# Fitting a helical minibinder to a nucleotidyltransferase domain

The site on this nucleotidyltransferase domain-containing protein, from the FCB group of bacteria, mixes basic side chains, acidic side chains and nonpolar surface. A binder must meet all three, and any polar group it buries needs a partner to replace the water it loses.

Target sequence: MAHSLDTSDAIISEAIIDQIVQKIVDQVNPLQVILFGSYARGMPNIDSDVDLFVIVESNLPRHKRSAKIRLLFSPAPCPLDILVYTPQEVESCSGVVNHIVTHVMTTGKILYERSPDRVCTSVD

Starting binder, 78 residues: NEWDELLKEAKKVRKRFEELLREGKLKLDEDELDELFDRMEYLYYFLKYGKPEYEDNEKLIKQLRREIEYFIKIMAEA

Structure prediction before any mutation:
Amino acid sequence: MAHSLDTSDAIISEAIIDQIVQKIVDQVNPLQVILFGSYARGMPNIDSDVDLFVIVESNLPRHKRSAKIRLLFSPAPCPLDILVYTPQEVESCSGVVNHIVTHVMTTGKILYERSPDRVCTSVD
Amino acid sequence: NEWDELLKEAKKVRKRFEELLREGKLKLDEDELDELFDRMEYLYYFLKYGKPEYEDNEKLIKQLRREIEYFIKIMAEA
């Protein structure tokens, strides 16, 4: 059991990403959280950000929504980049060539998706 | 190369811009702040993912550099 140091290196574990996602889910109640970028491709390096795309219903301007979510991670636990869009904004951008939304929706990995309102329980 | 240098600069500028925005230090109205937020996001992700494969992009690089410099000017006035 002798190893020199059990340090967190610059490559962020799935467990840490799951904790970040769970905090967003608990505090923001989003429709979806999508991982994109190098972590979604499975080829992160020491300089990579964790790139998250959050779909949430909101009447706030984009910069205010982003600031609120960003403040949940102040200080950030890792190099972290969070994009925040409403469903309407995602739909509006779907026809825009070369938009980041198109990139995320075609290459991203869904880490969280809100369930329907009904509760599925193990009855019986 | 020059594209990669622009990307690195845009990342630093975006980080600083978002800090000033969160601190309420940009002297602009809410509609202007939201427009600038969208422009900064577009600029950064275009540099990150949108590099044309096809040709020498000298004119495009100059346009992107001017956009970065615009943000630096706005931030300097904070």
């Amino acid at each position: 059991m002798a190893h020199s140091l059990d340090t967190s290196d610059a490559i962020i574990s799935e467990a840490i990403i799951d904790q970040i996602v769970q905090k967003i889910v608990d505090q923001v109640n989003p429709l979806q959280v999508i991982l994109f970028g190098s972590y979604a491709r499975g080829m992160p390096n020491i300089d990579s950000d964790v790139d998250l795309f959050v779909i949430v219903e909101s009447n706030l301007p984009r910069h205010k929504r982003s600031a609120k979510i960003r403040l949940l991670f102040s200080p950030a636990p890792c190099p972290l980049d969070i994009l925040v869009y409403t469903p309407q904004e995602v739909e509006s951008c779907s026809g825009v060539v070369n938009h980041i939304v198109t990139h995320v929706m075609t290459t991203g990995k869904i880490l969280y998706e809100r369930s329907p309102d009904r509760v599925c329980t193990s009855v019986d | 190369n020059e594209w990669d240098e622009l990307l690195k600069e845009a990342k630093k500028v975006r980080k600083r811009f978002e800090e000033l925005l969160r601190e309420g230090k940009l002297k602009l109205d809410e509609d202007e702040l939201d427009e600038l937020f969208d422009r900064m996001e577009y600029l950064y992700y275009f540099l990150k993912y949108g590099k044309p494969e096809y040709e020498d992009n000298e004119k495009l690089i100059k346009q992107l550099r001017r956009e970065i410099e615009y943000f630096i000017k706005i931030m300097a006035e904070a």

The binder's first two helices make the contacts. Each variant is built on the running best, initially this starting design, and compared with it. All structures and outcomes come from computation, with no assay behind them.

## R14H, D34K and K48D

Binder Arg14 and Lys48 form salt bridges with target Asp81 and Asp51, respectively. Binder Asp34 lies against target Pro61 and hydrogen-bonds to His63 and the Arg62–His63 backbone. Do R14H, D34K and K48D make the binder stick better?

Prediction: No, they make binding far worse. No reliable pose emerges, so the new contacts are unknown. Two charge reversals and a lost arginine plausibly spoil the electrostatic match.

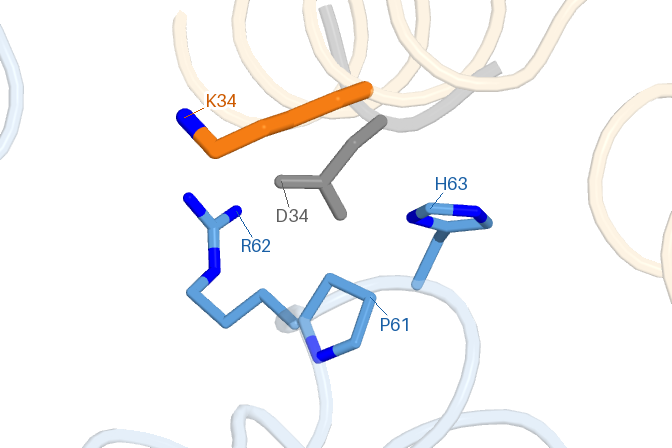
D34K near target Pro61, Arg62 and His63, with the old side chain gray, the new one orange and target residues blue. These views use one predicted model apiece and draw its polar contacts as dashes; the discussion ignores those that don't recur across predictions.

## E30I, D34E and Y45K

Binder Glu30 pairs with target Lys64 and, like binder Asp34, hydrogen-bonds to target His63. Binder Tyr45 rests on target Phe36, Leu83 and Ile100 and hydrogen-bonds to Asp81. Gain, loss or no change from E30I, D34E and Y45K?

Prediction: A large loss. The complex cannot be modelled with confidence. Placing lysine on a nonpolar patch may be costly, but the three mutations cannot be separated.

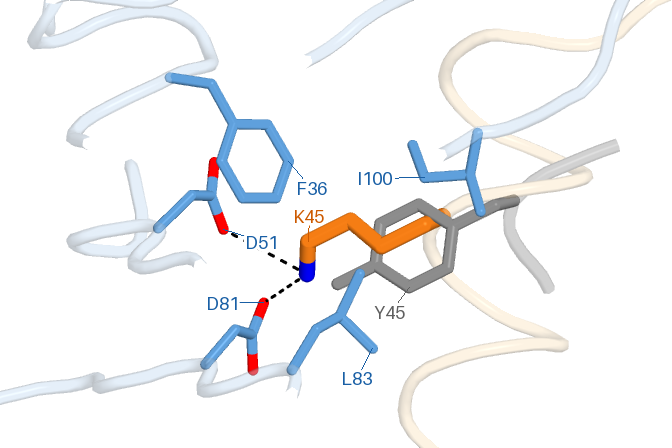
Y45K with target Phe36, Asp51, Asp81, Leu83 and Ile100.

## L21R

Binder Leu21, in the first helix, leans on target His63. How does L21R change binding?

Prediction: It erodes binding severely. Arg21 keeps that contact and adds a hydrogen bond to the histidine. However, binder Glu30 loses target Lys64, and binder Asp34 loses target Pro61 and the Arg62 backbone. The long cation probably unsettles its neighbours in this already basic region.

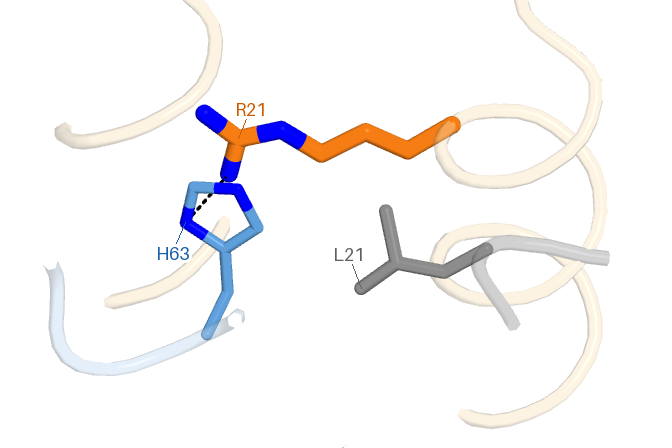
L21R beside target His63.

## K11R, E41Y and Y45F

Binder Lys11 pairs with target Asp49. Binder Glu41 bridges to target Arg62, touches Leu83 and hydrogen-bonds to Tyr85, while binder Tyr45 covers the nonpolar patch. Is binding enhanced by K11R, E41Y and Y45F?

Prediction: No, greatly diminished. Arg11 preserves its salt bridge, but Tyr41 retains only target Leu83, and Phe45 touches just target Phe36 and Ile100. Losing the glutamate's polar links is a plausible cause, though it is not tested alone.

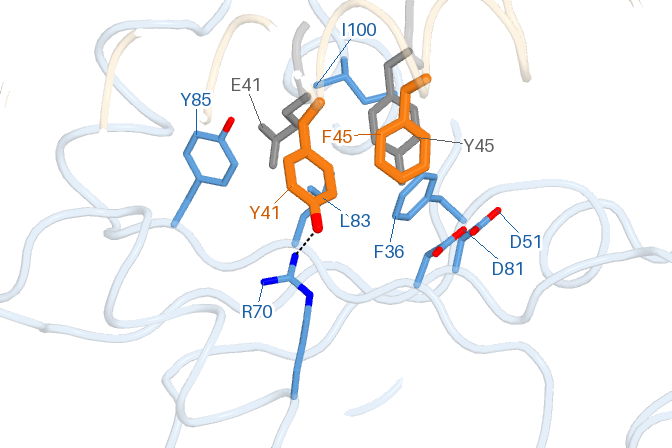
Y45F and E41Y with target Phe36, Asp51, Arg70, Asp81, Leu83, Tyr85 and Ile100.

## R14Y

Binder Arg14 supplies a positive partner for target Asp81. What does R14Y do to the strength of the complex?

Prediction: It weakens it. Tyr14 finds no lasting contact, and binder Tyr45 also loses its hydrogen bond to target Asp81. A neutral ring apparently cannot stand in for the salt bridge.

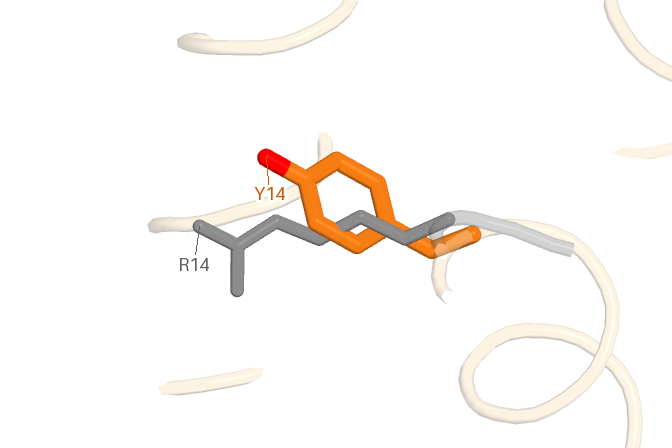
R14Y, with the old binder laid onto the new pose and no target residue close enough to draw.

## Y45V

The ring of binder Tyr45 spans target Phe36, Leu83 and Ile100, with its hydroxyl reaching Asp81. Does Y45V give a tighter hold on the target?

Prediction: No, binding is much worse. Val45 reaches only target Leu83 and Ile100. Binder Glu41 also trades target Arg62 for Arg70 and loses its hydrogen bond to Tyr85. Valine seems too small to cover the patch and keep the helix seated.

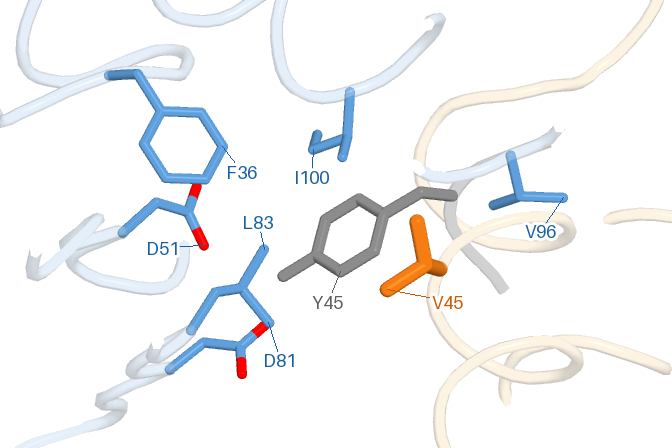
Y45V with target Phe36, Asp51, Asp81, Leu83, Val96 and Ile100.

## K11T, R14N and E30R

Binder Lys11, Arg14 and Glu30 form salt bridges with target Asp49, Asp81 and Lys64, respectively. Gain, loss or no change from K11T, R14N and E30R?

Prediction: A heavy loss. Thr11 and Asn14 make no stable contact, while Arg30 touches target Pro61 and brings positive charge near Lys64. The broken ion pairs and added repulsion probably act together.

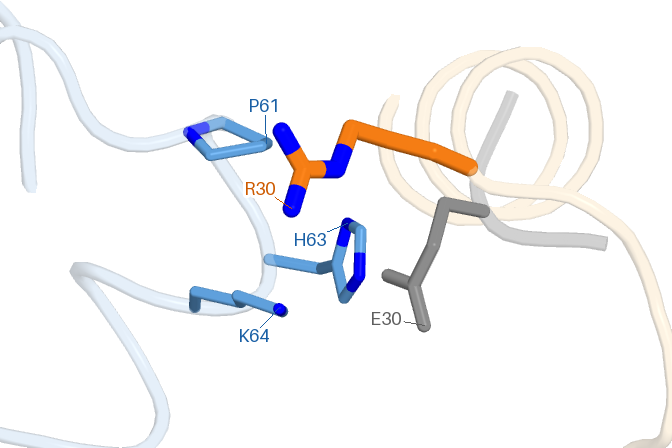
E30R with target Pro61, His63 and Lys64.

## R14V, L21H and K48N

Binder Arg14 and Lys48 engage target Asp81 and Asp51, and binder Leu21 meets target His63. How do R14V, L21H and K48N change binding?

Prediction: They erode it sharply. The modelled placement is too uncertain to read contacts from. Removing the cations that face two target aspartates is a reasonable suspect.

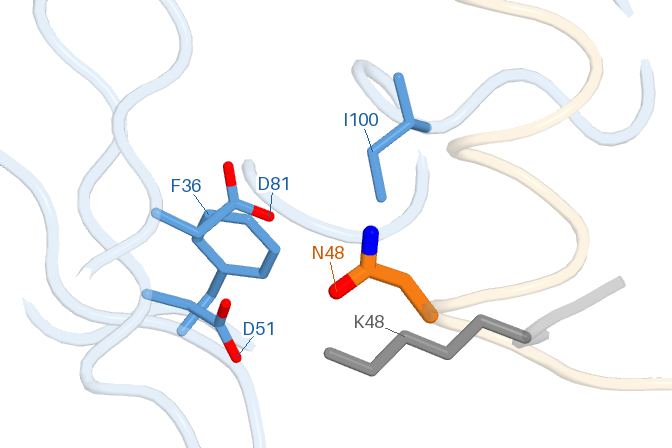
K48N, with the variant laid onto the earlier design's pose, near target Phe36, Asp51, Asp81 and Ile100.

## D34N, Y45F and G50N

Binder Asp34 hydrogen-bonds to target Arg62 and His63, Tyr45 occupies the target's nonpolar patch, and Gly50 has no consistent contact. Is binding enhanced by D34N, Y45F and G50N?

Prediction: Yes, enhanced, and this variant becomes the running best. Phe45 keeps target Phe36, Leu83 and Ile100 without the hydroxyl, Asn50 reaches target Asn98, and Asn34 only grazes its old partners. Extending the interface may help, but no single mutation can take the credit. Y45F has now appeared in both a losing and a winning combination.

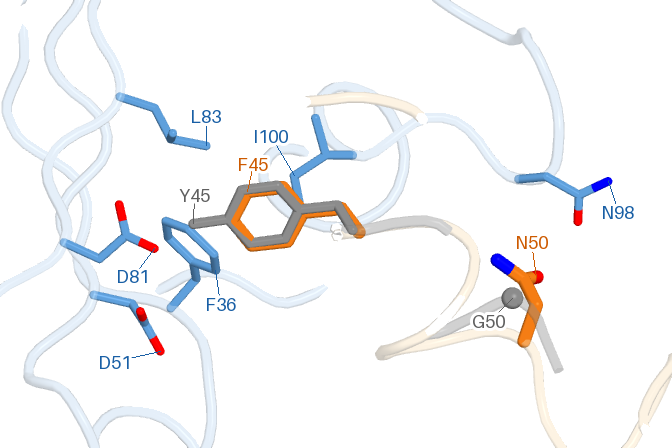
Y45F and G50N with target Phe36, Asp51, Asp81, Leu83, Asn98 and Ile100.

## F37W, Y42F and Y49E

In the running best, now carrying D34N, Y45F and G50N, binder Phe37 lies on target Arg62, His63 and Ser66. Binder Tyr42 touches target His99, and Tyr49 covers target Ile100 and His103. What do F37W, Y42F and Y49E do to the strength of the complex?

Prediction: They weaken it greatly. Trp37 keeps the same partners, and Phe42 shifts to target Asn98. Glu49 pairs with target Arg41 but leaves Ile100 and sits near Asp51. Lost packing and acid–acid repulsion may outweigh the new salt bridge.

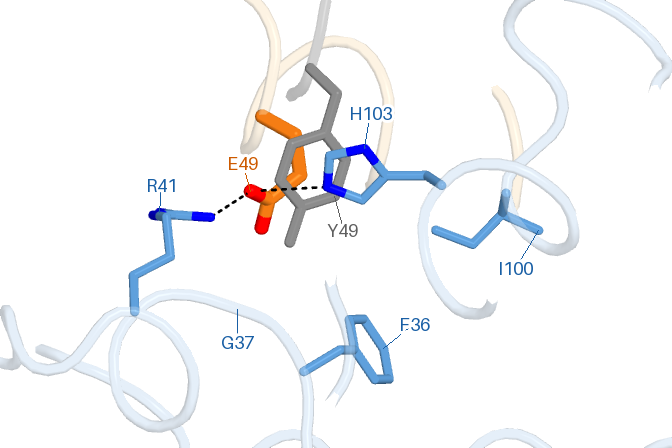
Y49E with target Phe36, Gly37, Arg41, Ile100 and His103.

## Y49H

Binder Tyr49 sits against target Ile100 and His103. Does Y49H make the binder stick better?

Prediction: No, it makes binding far worse. His49 touches target Phe36 and His103 but misses Ile100, and binder Glu41 switches from target Arg62 to Arg70. Both replacements at position 49 give up Ile100, suggesting that the larger, less polar tyrosine ring helps fix the pose.

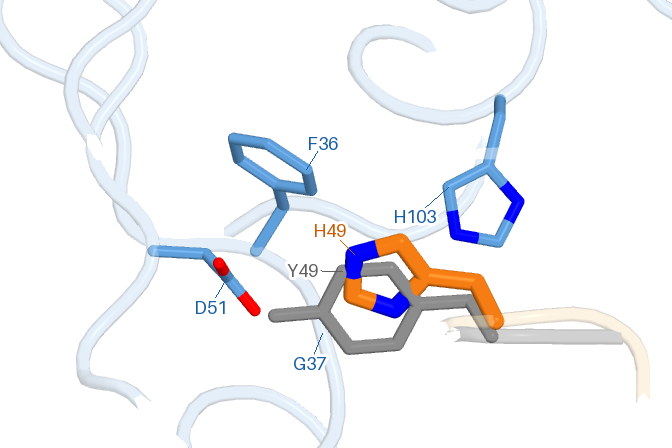
Y49H, with the old binder laid onto the new pose, near target Phe36, Gly37, Asp51 and His103.

## D38Q, F45L and N50D

Binder Asp38 pairs with target Arg62, Phe45 spans target Phe36, Leu83 and Ile100, and Asn50 meets target Asn98. Gain, loss or no change from D38Q, F45L and N50D?

Prediction: A large loss. The binder moves, Gln38 merely brushes target Arg62, and Asp50 scarcely reaches target Val96. Binder contacts with target Asn98, His99 and His103 disappear. Leu45, like valine, misses target Phe36, which fits a preference for a ring here without proving it.

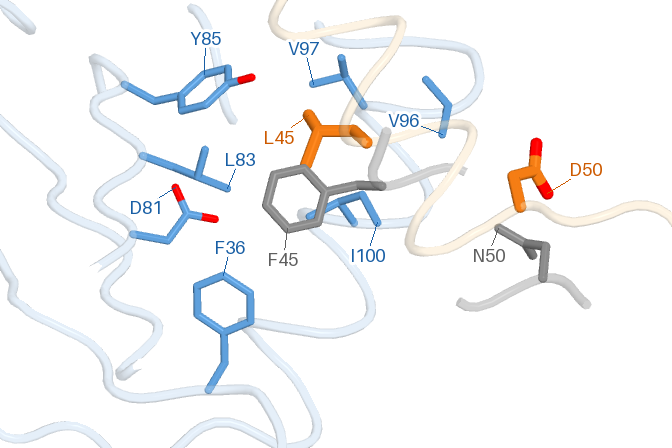
F45L and N50D with target Phe36, Asp81, Leu83, Tyr85, Val96, Val97 and Ile100.

## F37T

Binder Phe37 spreads across target Arg62, His63 and Ser66. How does F37T change binding?

Prediction: It erodes binding substantially. Of those three, Thr37 keeps only His63. Binder Asn34 gains a hydrogen bond to that histidine, but the small threonine probably leaves too much surface uncovered.

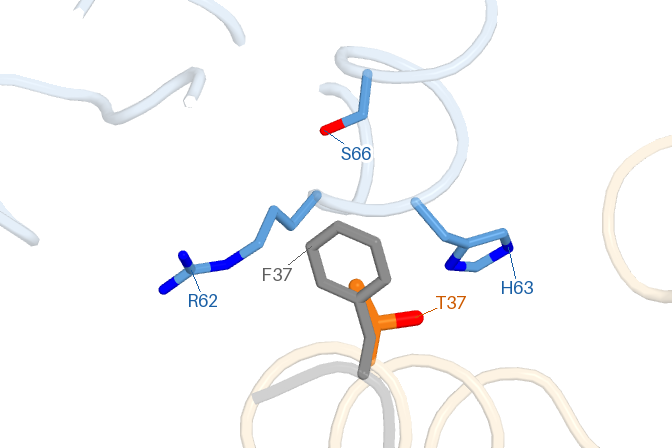
F37T with target Arg62, His63 and Ser66.

## R22D, L33K and F45W

Binder Arg22 touches target Ala67 and lies near the like-charged Arg70. Binder Leu33 contacts target His63, and Phe45 fills the nonpolar patch. Is binding enhanced by R22D, L33K and F45W?

Prediction: No, essentially unaltered, so the running best stays. Asp22 pairs with target Arg70, and Lys33 keeps target His63. Trp45 covers the patch and reaches target Asp51 and Asp81 too. A larger ring appears tolerated in this combination, but the added contacts do not explain the flat result.

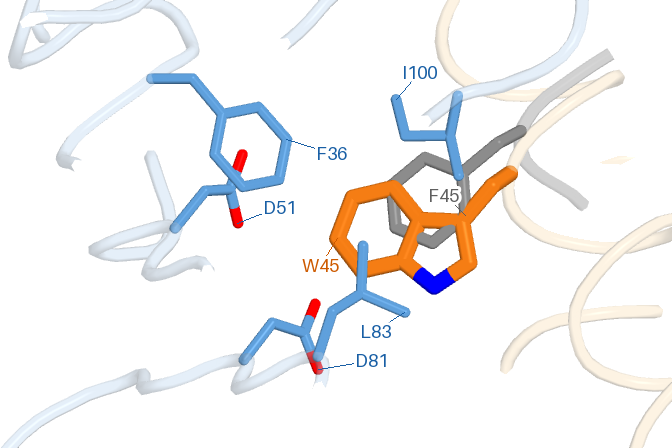
F45W with target Phe36, Asp51, Asp81, Leu83 and Ile100.

## F37E

Binder Phe37 presents a nonpolar face to target Arg62, His63 and Ser66. What does F37E do to the strength of the complex?

Prediction: It weakens it considerably. Glu37 hydrogen-bonds to target Ser66 and the His63 backbone and pairs with Arg70, yet no longer lies on Arg62. Together with F37T, this suggests that broad packing matters more here than polar bonds, which carry a desolvation cost.

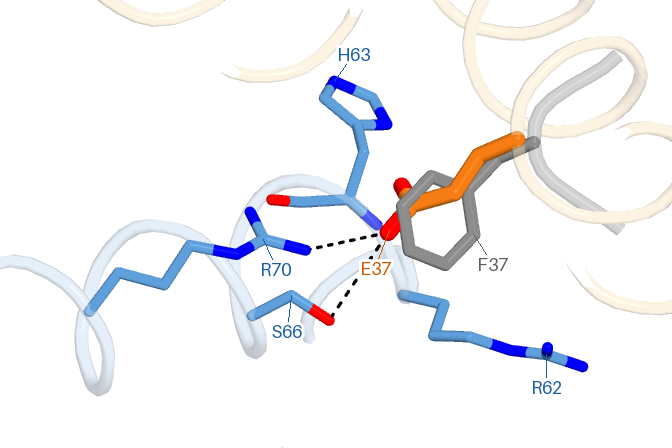
F37E with target Arg62, His63, Ser66 and Arg70.

## D38I

Binder Asp38 forms a salt bridge with target Arg62, as does binder Glu41. Does D38I give a tighter hold on the target?

Prediction: Yes, it improves binding, and the variant becomes the running best. Ile38 rests against target Arg62, while binder Glu30 gains packing with target His63 and Lys64, and Asn34 with Pro61. With Glu41 still meeting the arginine's charge, nonpolar contact may be worth more than a second acid.

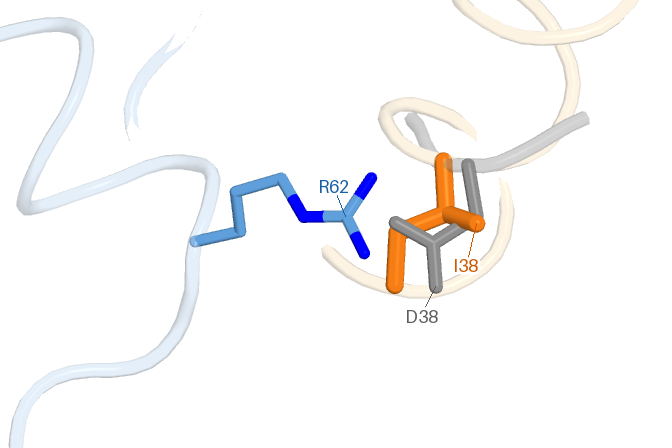
D38I beside target Arg62.

## What this target wants from a binder

The overall best carries D34N, D38I, Y45F and G50N. It is predicted to bind far better than the starting design, with a confidently modelled interface.

Final sequence: NEWDELLKEAKKVRKRFEELLREGKLKLDEDELNELFIRMEYLYFFLKYNKPEYEDNEKLIKQLRREIEYFIKIMAEA

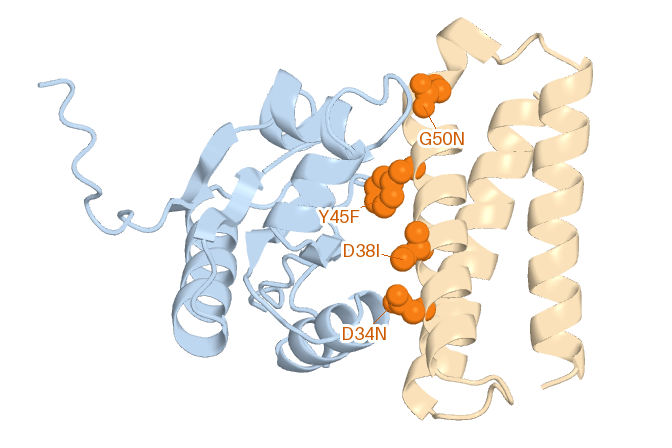
The whole final complex, with the target pale blue, the binder pale orange and side chains that differ from the start as orange spheres.

The predictions favor aromatic side chains at three positions on the binder's second helix: Phe37 against target Arg62, His63 and Ser66; Phe45 on target Phe36, Leu83 and Ile100; and Tyr49 against target Ile100 and His103. Nonpolar Leu21 suits target His63, and Ile38 suits target Arg62.

Around this core, they favor binder Arg14 opposite target Asp81. The best design also keeps binder Lys11 and Lys48 opposite target Asp49 and Asp51, and Glu41 with target Arg62 and Tyr85, although these are changed only in combinations. Its Asn34 hydrogen-bonds to the target's Arg62–His63 backbone, and its Asn50 to the Asn98 backbone.

The predictions argue against shrinking or charging the aromatic positions, placing arginine at binder position 21, or removing the cations that face the target's aspartates. A new salt bridge or hydrogen bond is a poor trade here when it costs broad packing or displaces neighbouring contacts.